The target is a lysozyme from Xanthomonas, or possibly one domain of it.

Target sequence: MMPDLDDAALATSEKVACEKAVELLKECWAMRPLPGRDGNRVLRHGYGRPIEVRPQSRKVAAAALLDDVEWSQGVLRGRVFELLAVHPEAQPKLPYIYALADILGPERMRDWGELWAVIRRGDWEAAVAELLVCNWDTLYGANANDRRAVVKLVLGLERAETE

Starting minibinder: GSYKFSKEDIKIIARRMVKAYKEDPESARRFLNKVKKNYGGTLIEELVKVLKEMAKEDEDAKDLLKFLGA

The two are predicted to dock like this:
């Protein structure tokens, strides 16, 4: 007579085993923040991830994108702090600012004095105009669909509202 | 680039040029130079058309056109 198995309990046990294996492997691999080749010429980053042969899953890509957005947030922290001090109603615009920063390069956006001058005055139409004329095609190549998505993002900045 | 701005987007850009001119005429010229560098003469032609329409009722747009030699 086979013992009855609880599918939920088995799935939880396997999840715990995977989490433990991760912790064991962190003791084996130094965290490599940038890609580099090991002694066997395998290009690795993170905790030993062989990036030439391991496909990136949607889950990993989404986590990396969030990390990139948080990097941009950190770079823009001073600009955003000053913005919200003057215009607390601008809070709904932050997702657009952070998304555009990721595309432009957050340091380039931080250092764009003319943009922040119009933003500080609350002139969002002027901010949109400044952003519309950026060299987006060079950043993404000449692809009308990619450019259209960036234009929608820029136009969304003006329309974002407090909820 | 080959991207074609909608007429509404071109109006947003034109209104920025007029505001930049009112702040500092050289600011308008710097903005125009950025547009030309990034998008070439085609967008400039569309902007001038919009500015000429605005100039029928907006003296600052009219002054901007004179400043630009258009």
């Amino acid at each position: 007579m086979m013992p009855d198995l609880d599918d939920a309990a088995l799935a939880t046990s396997e999840k715990v085993a995977c989490e433990k294996a991760v912790e064991l492997l962190k003791e084996c691999w130094a965290m490599r923040p940038l890609p580099g080749r090991d002694g066997n010429r395998v290009l690795r980053h993170g905790y030993g991830r062989p990036i030439e042969v391991r496909p990136q899953s949607r889950k990993v890509a989404a986590a990396a994108l969030l990390d990139d957005v948080e990097w941009s947030q950190g770079v823009l922290r001073g600009r955003v702090f000053e913005l919200l001090a003057v215009h607390p109603e601008a809070q709904p615009k932050l997702p657009y600012i952070y998304a555009l920063a990721d595309i432009l390069g957050p340091e380039r956006m931080r250092d764009w004095g003319e943009l922040w001058a119009v933003i500080r005055r609350g002139d969002w139409e002027a901010a949109v105009a400044e952003l519309l004329v950026c060299n987006w095609d060079t950043l993404y190549g000449a692809n009308a669909n990619d450019r259209r998505a960036v234009v929608k993002l820029v136009l969304g900045l003006e329309r974002a509202e407090t909820e | 680039g080959s991207y074609k701005f909608s007429k509404e987007d071109i109006k947003i850009i034109a209104r920025r040029m007029v505001k930049a001119y009112k702040e500092d005429p050289e600011s308008a010229r710097r903005f125009l130079n950025k547009v030309k560098k990034n998008y070439g003469g085609t967008l400039i032609e569309e902007l001038v058309k919009v500015l000429k329409e605005m100039a029928k009722e907006d003296e600052d747009a009219k002054d901007l056109l004179k400043f630009l030699g258009a």

All structures and binding effects described here come from computation, not from measurement.

Problem: The binder's D9, in helix 1, rests against the target's L155. If we mutate D to E at position 9, which way does binding move?

Solution: Upward, the prediction says. E9 keeps the contact with L155 and also reaches the target's L132. The charge is unchanged, so the extra methylene probably helps by meeting more of this hydrophobic surface. The mutant becomes the best design so far.

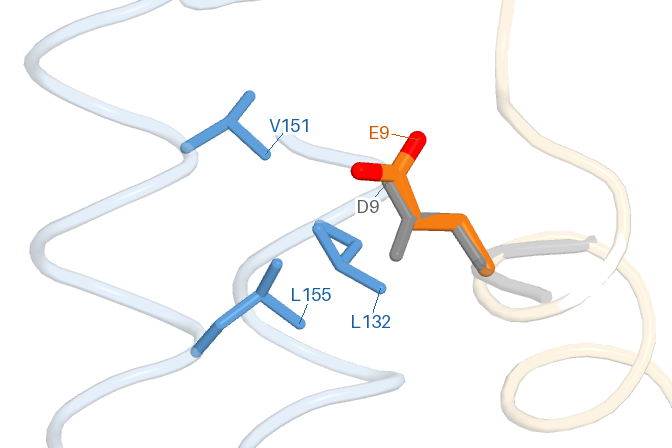
D to E at position 9 beside the target's L132, V151 and L155, with the old side chain gray, the new one orange and target residues blue. The close-ups each come from a single predicted structure, whose polar contacts are dashed; the description keeps to bonds found in a majority of the models.

Problem: In helix 1, the binder's R15 packs against the target's E125 and forms a salt bridge with it, while K19 pairs with the target's D123. What do R to Q at position 15 and K to I at position 19 do to the interaction?

Solution: They loosen it greatly in the model. Neither new residue holds a steady contact, and the binder's E23 ends up near the like-charged D123. Removing positive charges opposite an acidic patch is the likely cause, though we cannot divide the blame between the mutations. Both are dropped.

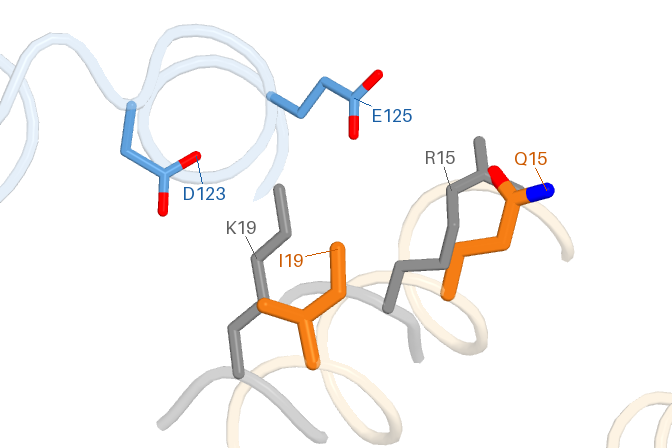
R to Q at position 15 and K to I at position 19, with the target's D123 and E125.

Problem: Is R to K at position 15, at that same contact with the target's E125, likely to strengthen binding?

Solution: No, it is predicted to weaken it, so R15 stays. Lysine keeps the salt bridge but loses the packing, and the binder's F5, E9 and Y39 give up contacts too. Charge alone seems insufficient: arginine's longer reach and flat guanidinium group may seat the helix better.

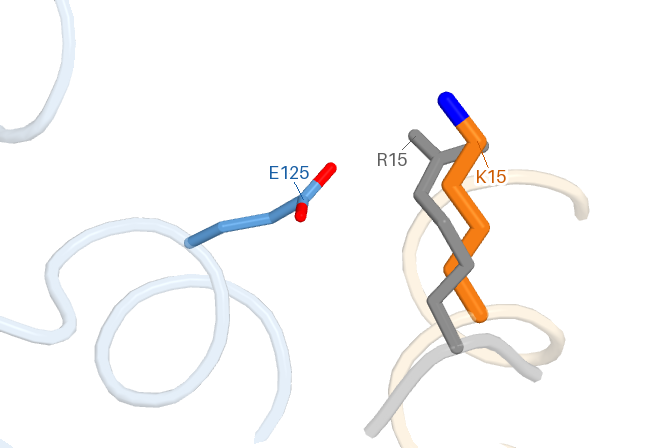
R to K at position 15, with the target's E125.

Problem: The binder's F5, in the opening loop, touches the target's L132, and F31, in helix 2, lies against the target's A129, E130 and V133. With F to V at position 5 and F to H at position 31, is binding tightened or loosened?

Solution: Loosened a great deal, by the look of the prediction, which no longer places the binder reliably. Valine is smaller and histidine more polar, so either could undermine the hydrophobic packing. Both phenylalanines stay.

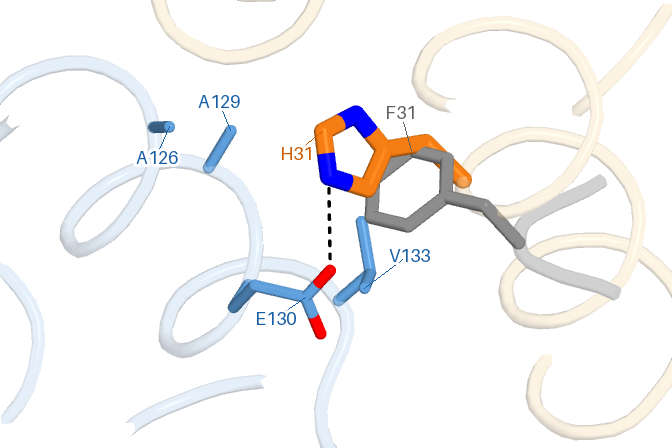
F to H at position 31, with the target's A126, A129, E130 and V133.

Problem: The binder's R15 pairs with the target's E125, and V35, in helix 2, sits against the target's V133. Can R to K at position 15 with V to L at position 35 be regarded as beneficial?

Solution: No, the pair is predicted to be very detrimental and is discarded. No dependable bound arrangement emerges. The lysine alone did less harm, which suggests that leucine adds to the damage, perhaps by crowding V133.

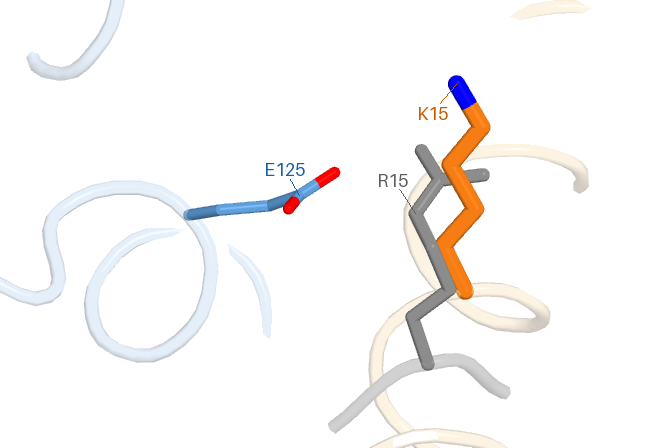
R to K at position 15, with the target's E125.

Problem: The binder's Y39, in helix 2, packs against the target's V133 and R147 and hydrogen bonds to R147 and the backbone of C134. Its D63, in helix 4, has no steady target contact. What happens with Y to Q at position 39 and D to N at position 63?

Solution: Predicted binding increases, and both mutations join the best design so far. Q39 lets go of R147 but keeps the V133 contact and the backbone hydrogen bond, while N63 stays clear of the target. The binder's N38 now packs against C134, and its K34 replaces R30 as the partner of the target's E114. A slimmer polar residue may fit this loop better, but neither mutation is tested alone.

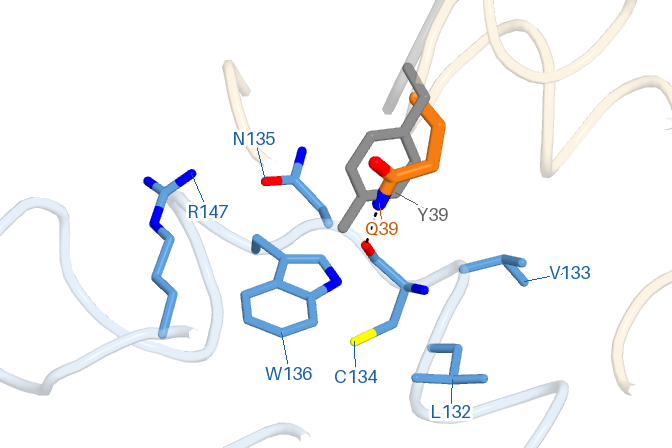
Y to Q at position 39, with target residues including V133, C134 and R147.

Problem: The binder's Y3, in the opening loop, lies against the target's R147, R148 and V151, and I13, in helix 1, against the target's L132 and V133. Given Y to R at position 3 and I to V at position 13, which way does binding move?

Solution: Downward, most likely, so neither is kept. R3 trades its old neighbors for the target's W136, and V13 no longer reaches L132. An arginine is probably unwelcome among the target's own arginines, and the shorter valine may leave a gap.

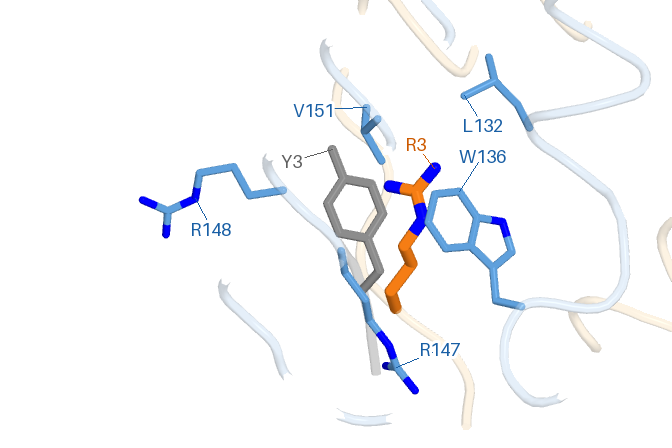
Y to R at position 3, with target residues including W136, R147, R148 and V151.

Problem: The binder's R16, in helix 1, packs against the target's A126 and A129 and forms a salt bridge with E130, though it lies near the like-charged R121. What does R to L at position 16 do to the interaction?

Solution: It loosens the modelled interaction severely, leaving no trustworthy placement for the binder. Leucine removes the possible repulsion but cannot pair with E130, which appears to matter much more. R16 stays.

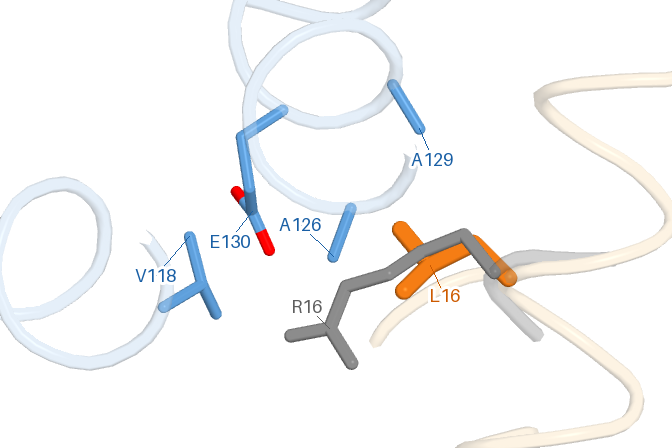
R to L at position 16, with the target's V118, A126, A129 and E130.

Problem: The binder's L47, in helix 3, has no steady contact with the target. Is L to V at position 47 likely to strengthen binding?

Solution: No, it is probably neutral. Valine also stays away from the target, and the modest hydrophobic swap seems to be tolerated. The best design so far keeps L47.

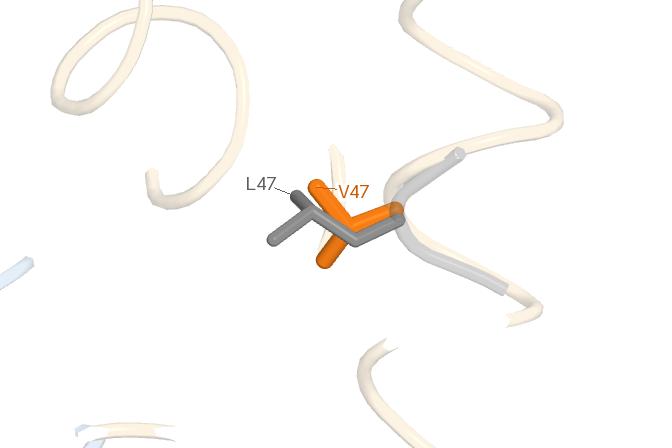
L to V at position 47, with no target residue close enough to draw.

Problem: The binder's R16 lies across the target's A126 and A129 and pairs with E130. With R to M at position 16, is binding tightened or loosened?

Solution: Loosened sharply, according to the model, so the mutation is dropped. Methionine still packs against both alanines, but the E130 salt bridge is gone, as is the one between the binder's E23 and the target's R121. Imitating arginine's greasy stem is apparently not enough without its charged tip.

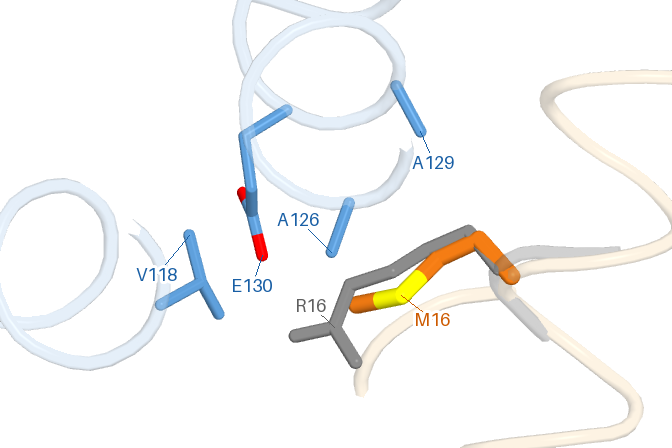
R to M at position 16, with the target's V118, A126, A129 and E130.

Problem: The binder's R16 pairs with the target's E130, while Q39 touches the target's V133 and hydrogen bonds to the backbone of C134. Can R to M at position 16 with Q to M at position 39 be regarded as beneficial?

Solution: No, the prediction is far worse, with no credible docking arrangement, and neither is kept. Methionine is a poor substitute for either polar interaction. Since the position 16 mutation is very damaging alone, we learn little about position 39.

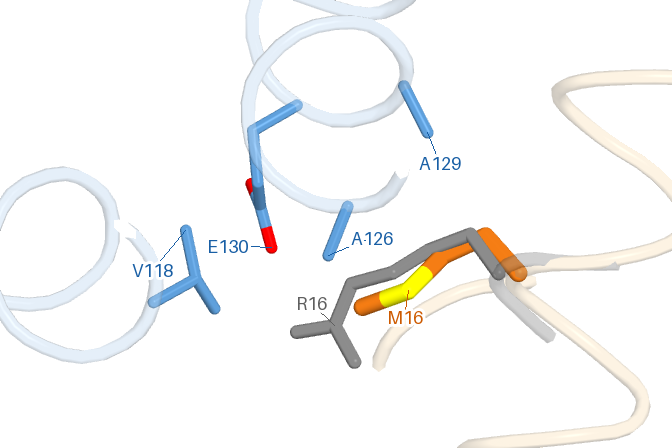
R to M at position 16, with the target's V118, A126, A129 and E130.

Problem: The binder's R16 contacts the target's A126, A129 and E130, and V35 touches the target's V133. What happens with R to Y at position 16 and V to I at position 35?

Solution: Predicted binding decreases, though less than with leucine or methionine at 16, and both mutations are set aside. Y16 packs against the same target residues and hydrogen bonds to E130, while I35 still meets V133. The hydrogen bond may partly replace the salt bridge, although isoleucine's share in the result is unknown.

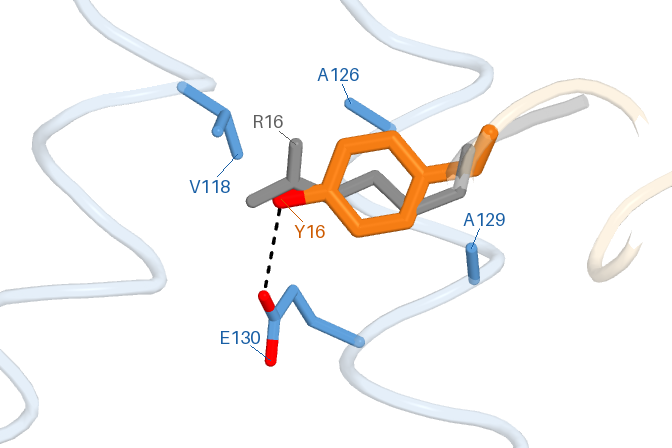
R to Y at position 16, with the target's V118, A126, A129 and E130.

Problem: The binder's G1 only grazes the target's R147, while Q39 contacts the target's V133 and the backbone of C134. Given G to E at position 1 and Q to L at position 39, which way does binding move?

Solution: Downward in the prediction, so neither carries forward. E1 forms no lasting contact, despite the nearby positive charge. L39 still touches V133 but loses the hydrogen bond to C134, which a leucine side chain cannot make. That loss is a plausible cause.

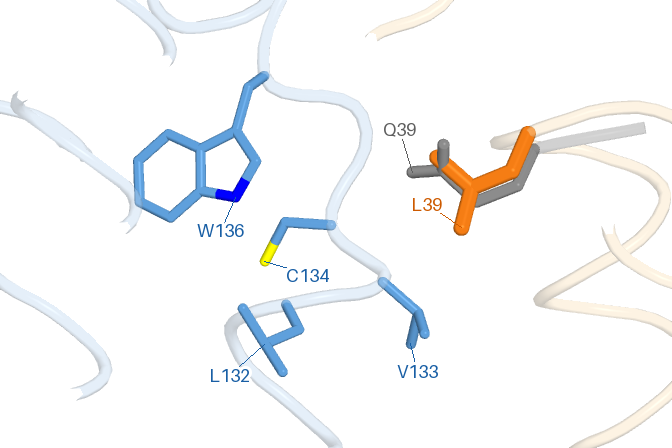
Q to L at position 39, with the target's L132, V133, C134 and W136.

Problem: Neither the binder's A20, in helix 1, nor its K36, in helix 2, touches the target steadily. What do A to L at position 20 and K to Q at position 36 do to the interaction?

Solution: They tighten it in the model, and both enter the best design so far. Neither new residue engages the target. Elsewhere, the binder's I12 gains contact with the target's L132, and its E23 loses the salt bridge to the target's R121. The binder's helices may settle differently, but the contacts do not clearly explain the gain.

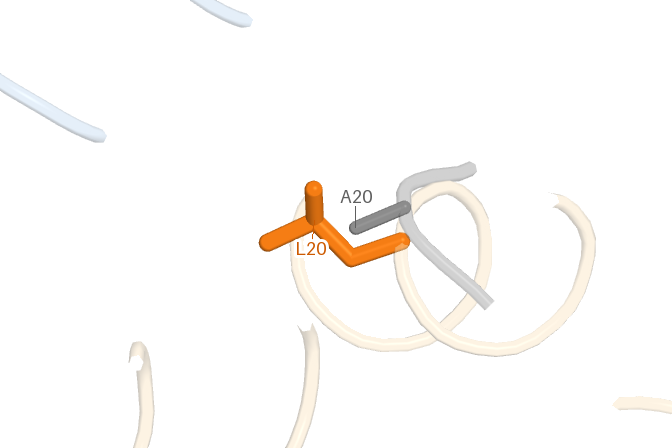
A to L at position 20, with no target residue close enough to draw.

Problem: In helix 1, the binder's I12 packs against the target's V128, A129 and L132, and R15 pairs with the target's E125. Is I to K at position 12 with R to K at position 15 likely to strengthen binding?

Solution: No, it probably weakens it, and both are dropped. K12 touches the target's L132 and L155 and forms a salt bridge with E158, but leaves V128 and A129. K15 has no steady contact. The new ion pair seems not to cover these losses, though lysine at 15 was already harmful alone.

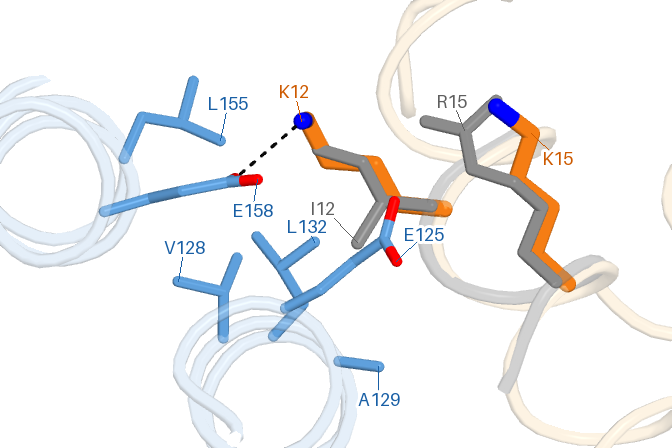
I to K at position 12 and R to K at position 15, with target residues including E125, V128, A129, L132 and E158.

Problem: The binder's Y3 lies against the target's R147, R148 and V151, and I13 against the target's L132 and V133. With Y to H at position 3 and I to M at position 13, is binding tightened or loosened?

Solution: Loosened, by the look of the model, so neither is kept. H3 loses R148, while M13 retains isoleucine's partners. The binder's I12 also slips off L132 and its Q39 off V133. A smaller ring, a more flexible chain or both may disturb the fit.

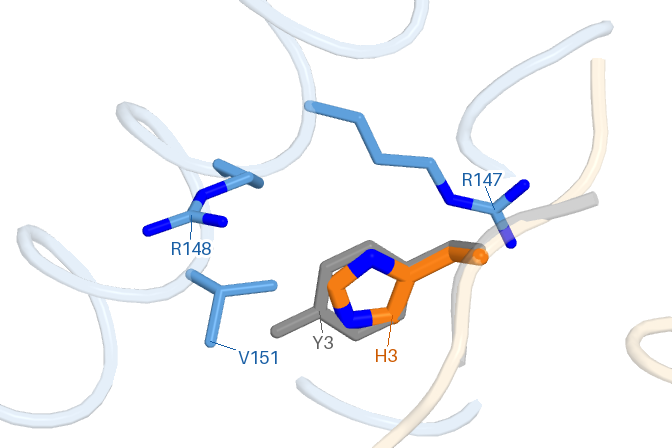
Y to H at position 3, with the target's R147, R148 and V151.

The best design overall carries D to E at position 9, A to L at position 20, K to Q at position 36, Y to Q at position 39 and D to N at position 63. It is predicted to bind far better than the start, with a confidently modelled interface.

Final sequence: GSYKFSKEEIKIIARRMVKLYKEDPESARRFLNKVQKNQGGTLIEELVKVLKEMAKEDEDAKNLLKFLGA

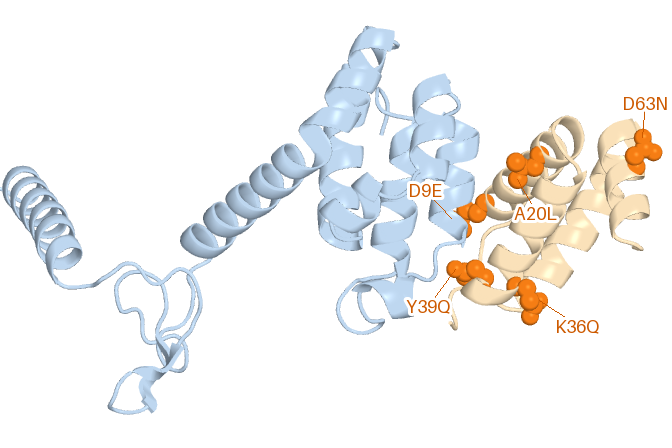
The final complex, with the target pale blue, the binder pale orange and the side chains that differ from the start as orange spheres.

The predictions favor a hydrophobic center with charged and polar edges. The binder's F5, I12, I13, F31 and V35 cover the target's surface around A129, L132 and V133. Y3 lies against the target's R147, R148 and V151, and glutamate at 9 does better than aspartate beside the target's L155.

The target's acidic residues call for positive partners: above all arginine at binder position 16 for E130 and at 15 for E125, supported by K19 for D123 and K34 for E114 and E130. At the target's V133 to N135 stretch, the favored design uses the amides N38 and Q39, which hydrogen bond to the backbone.

The predictions argue against uncharged residues at binder position 16 and lysine at 15. Less certainly, because these mutations came in pairs, they also discourage leucine at 35, purely hydrophobic side chains at 39, replacing Y3, and shrinking or adding polarity to the hydrophobic center. Positions away from the interface remain worth exploring, since mutations at 20 and 36 together improve predicted binding without touching the target.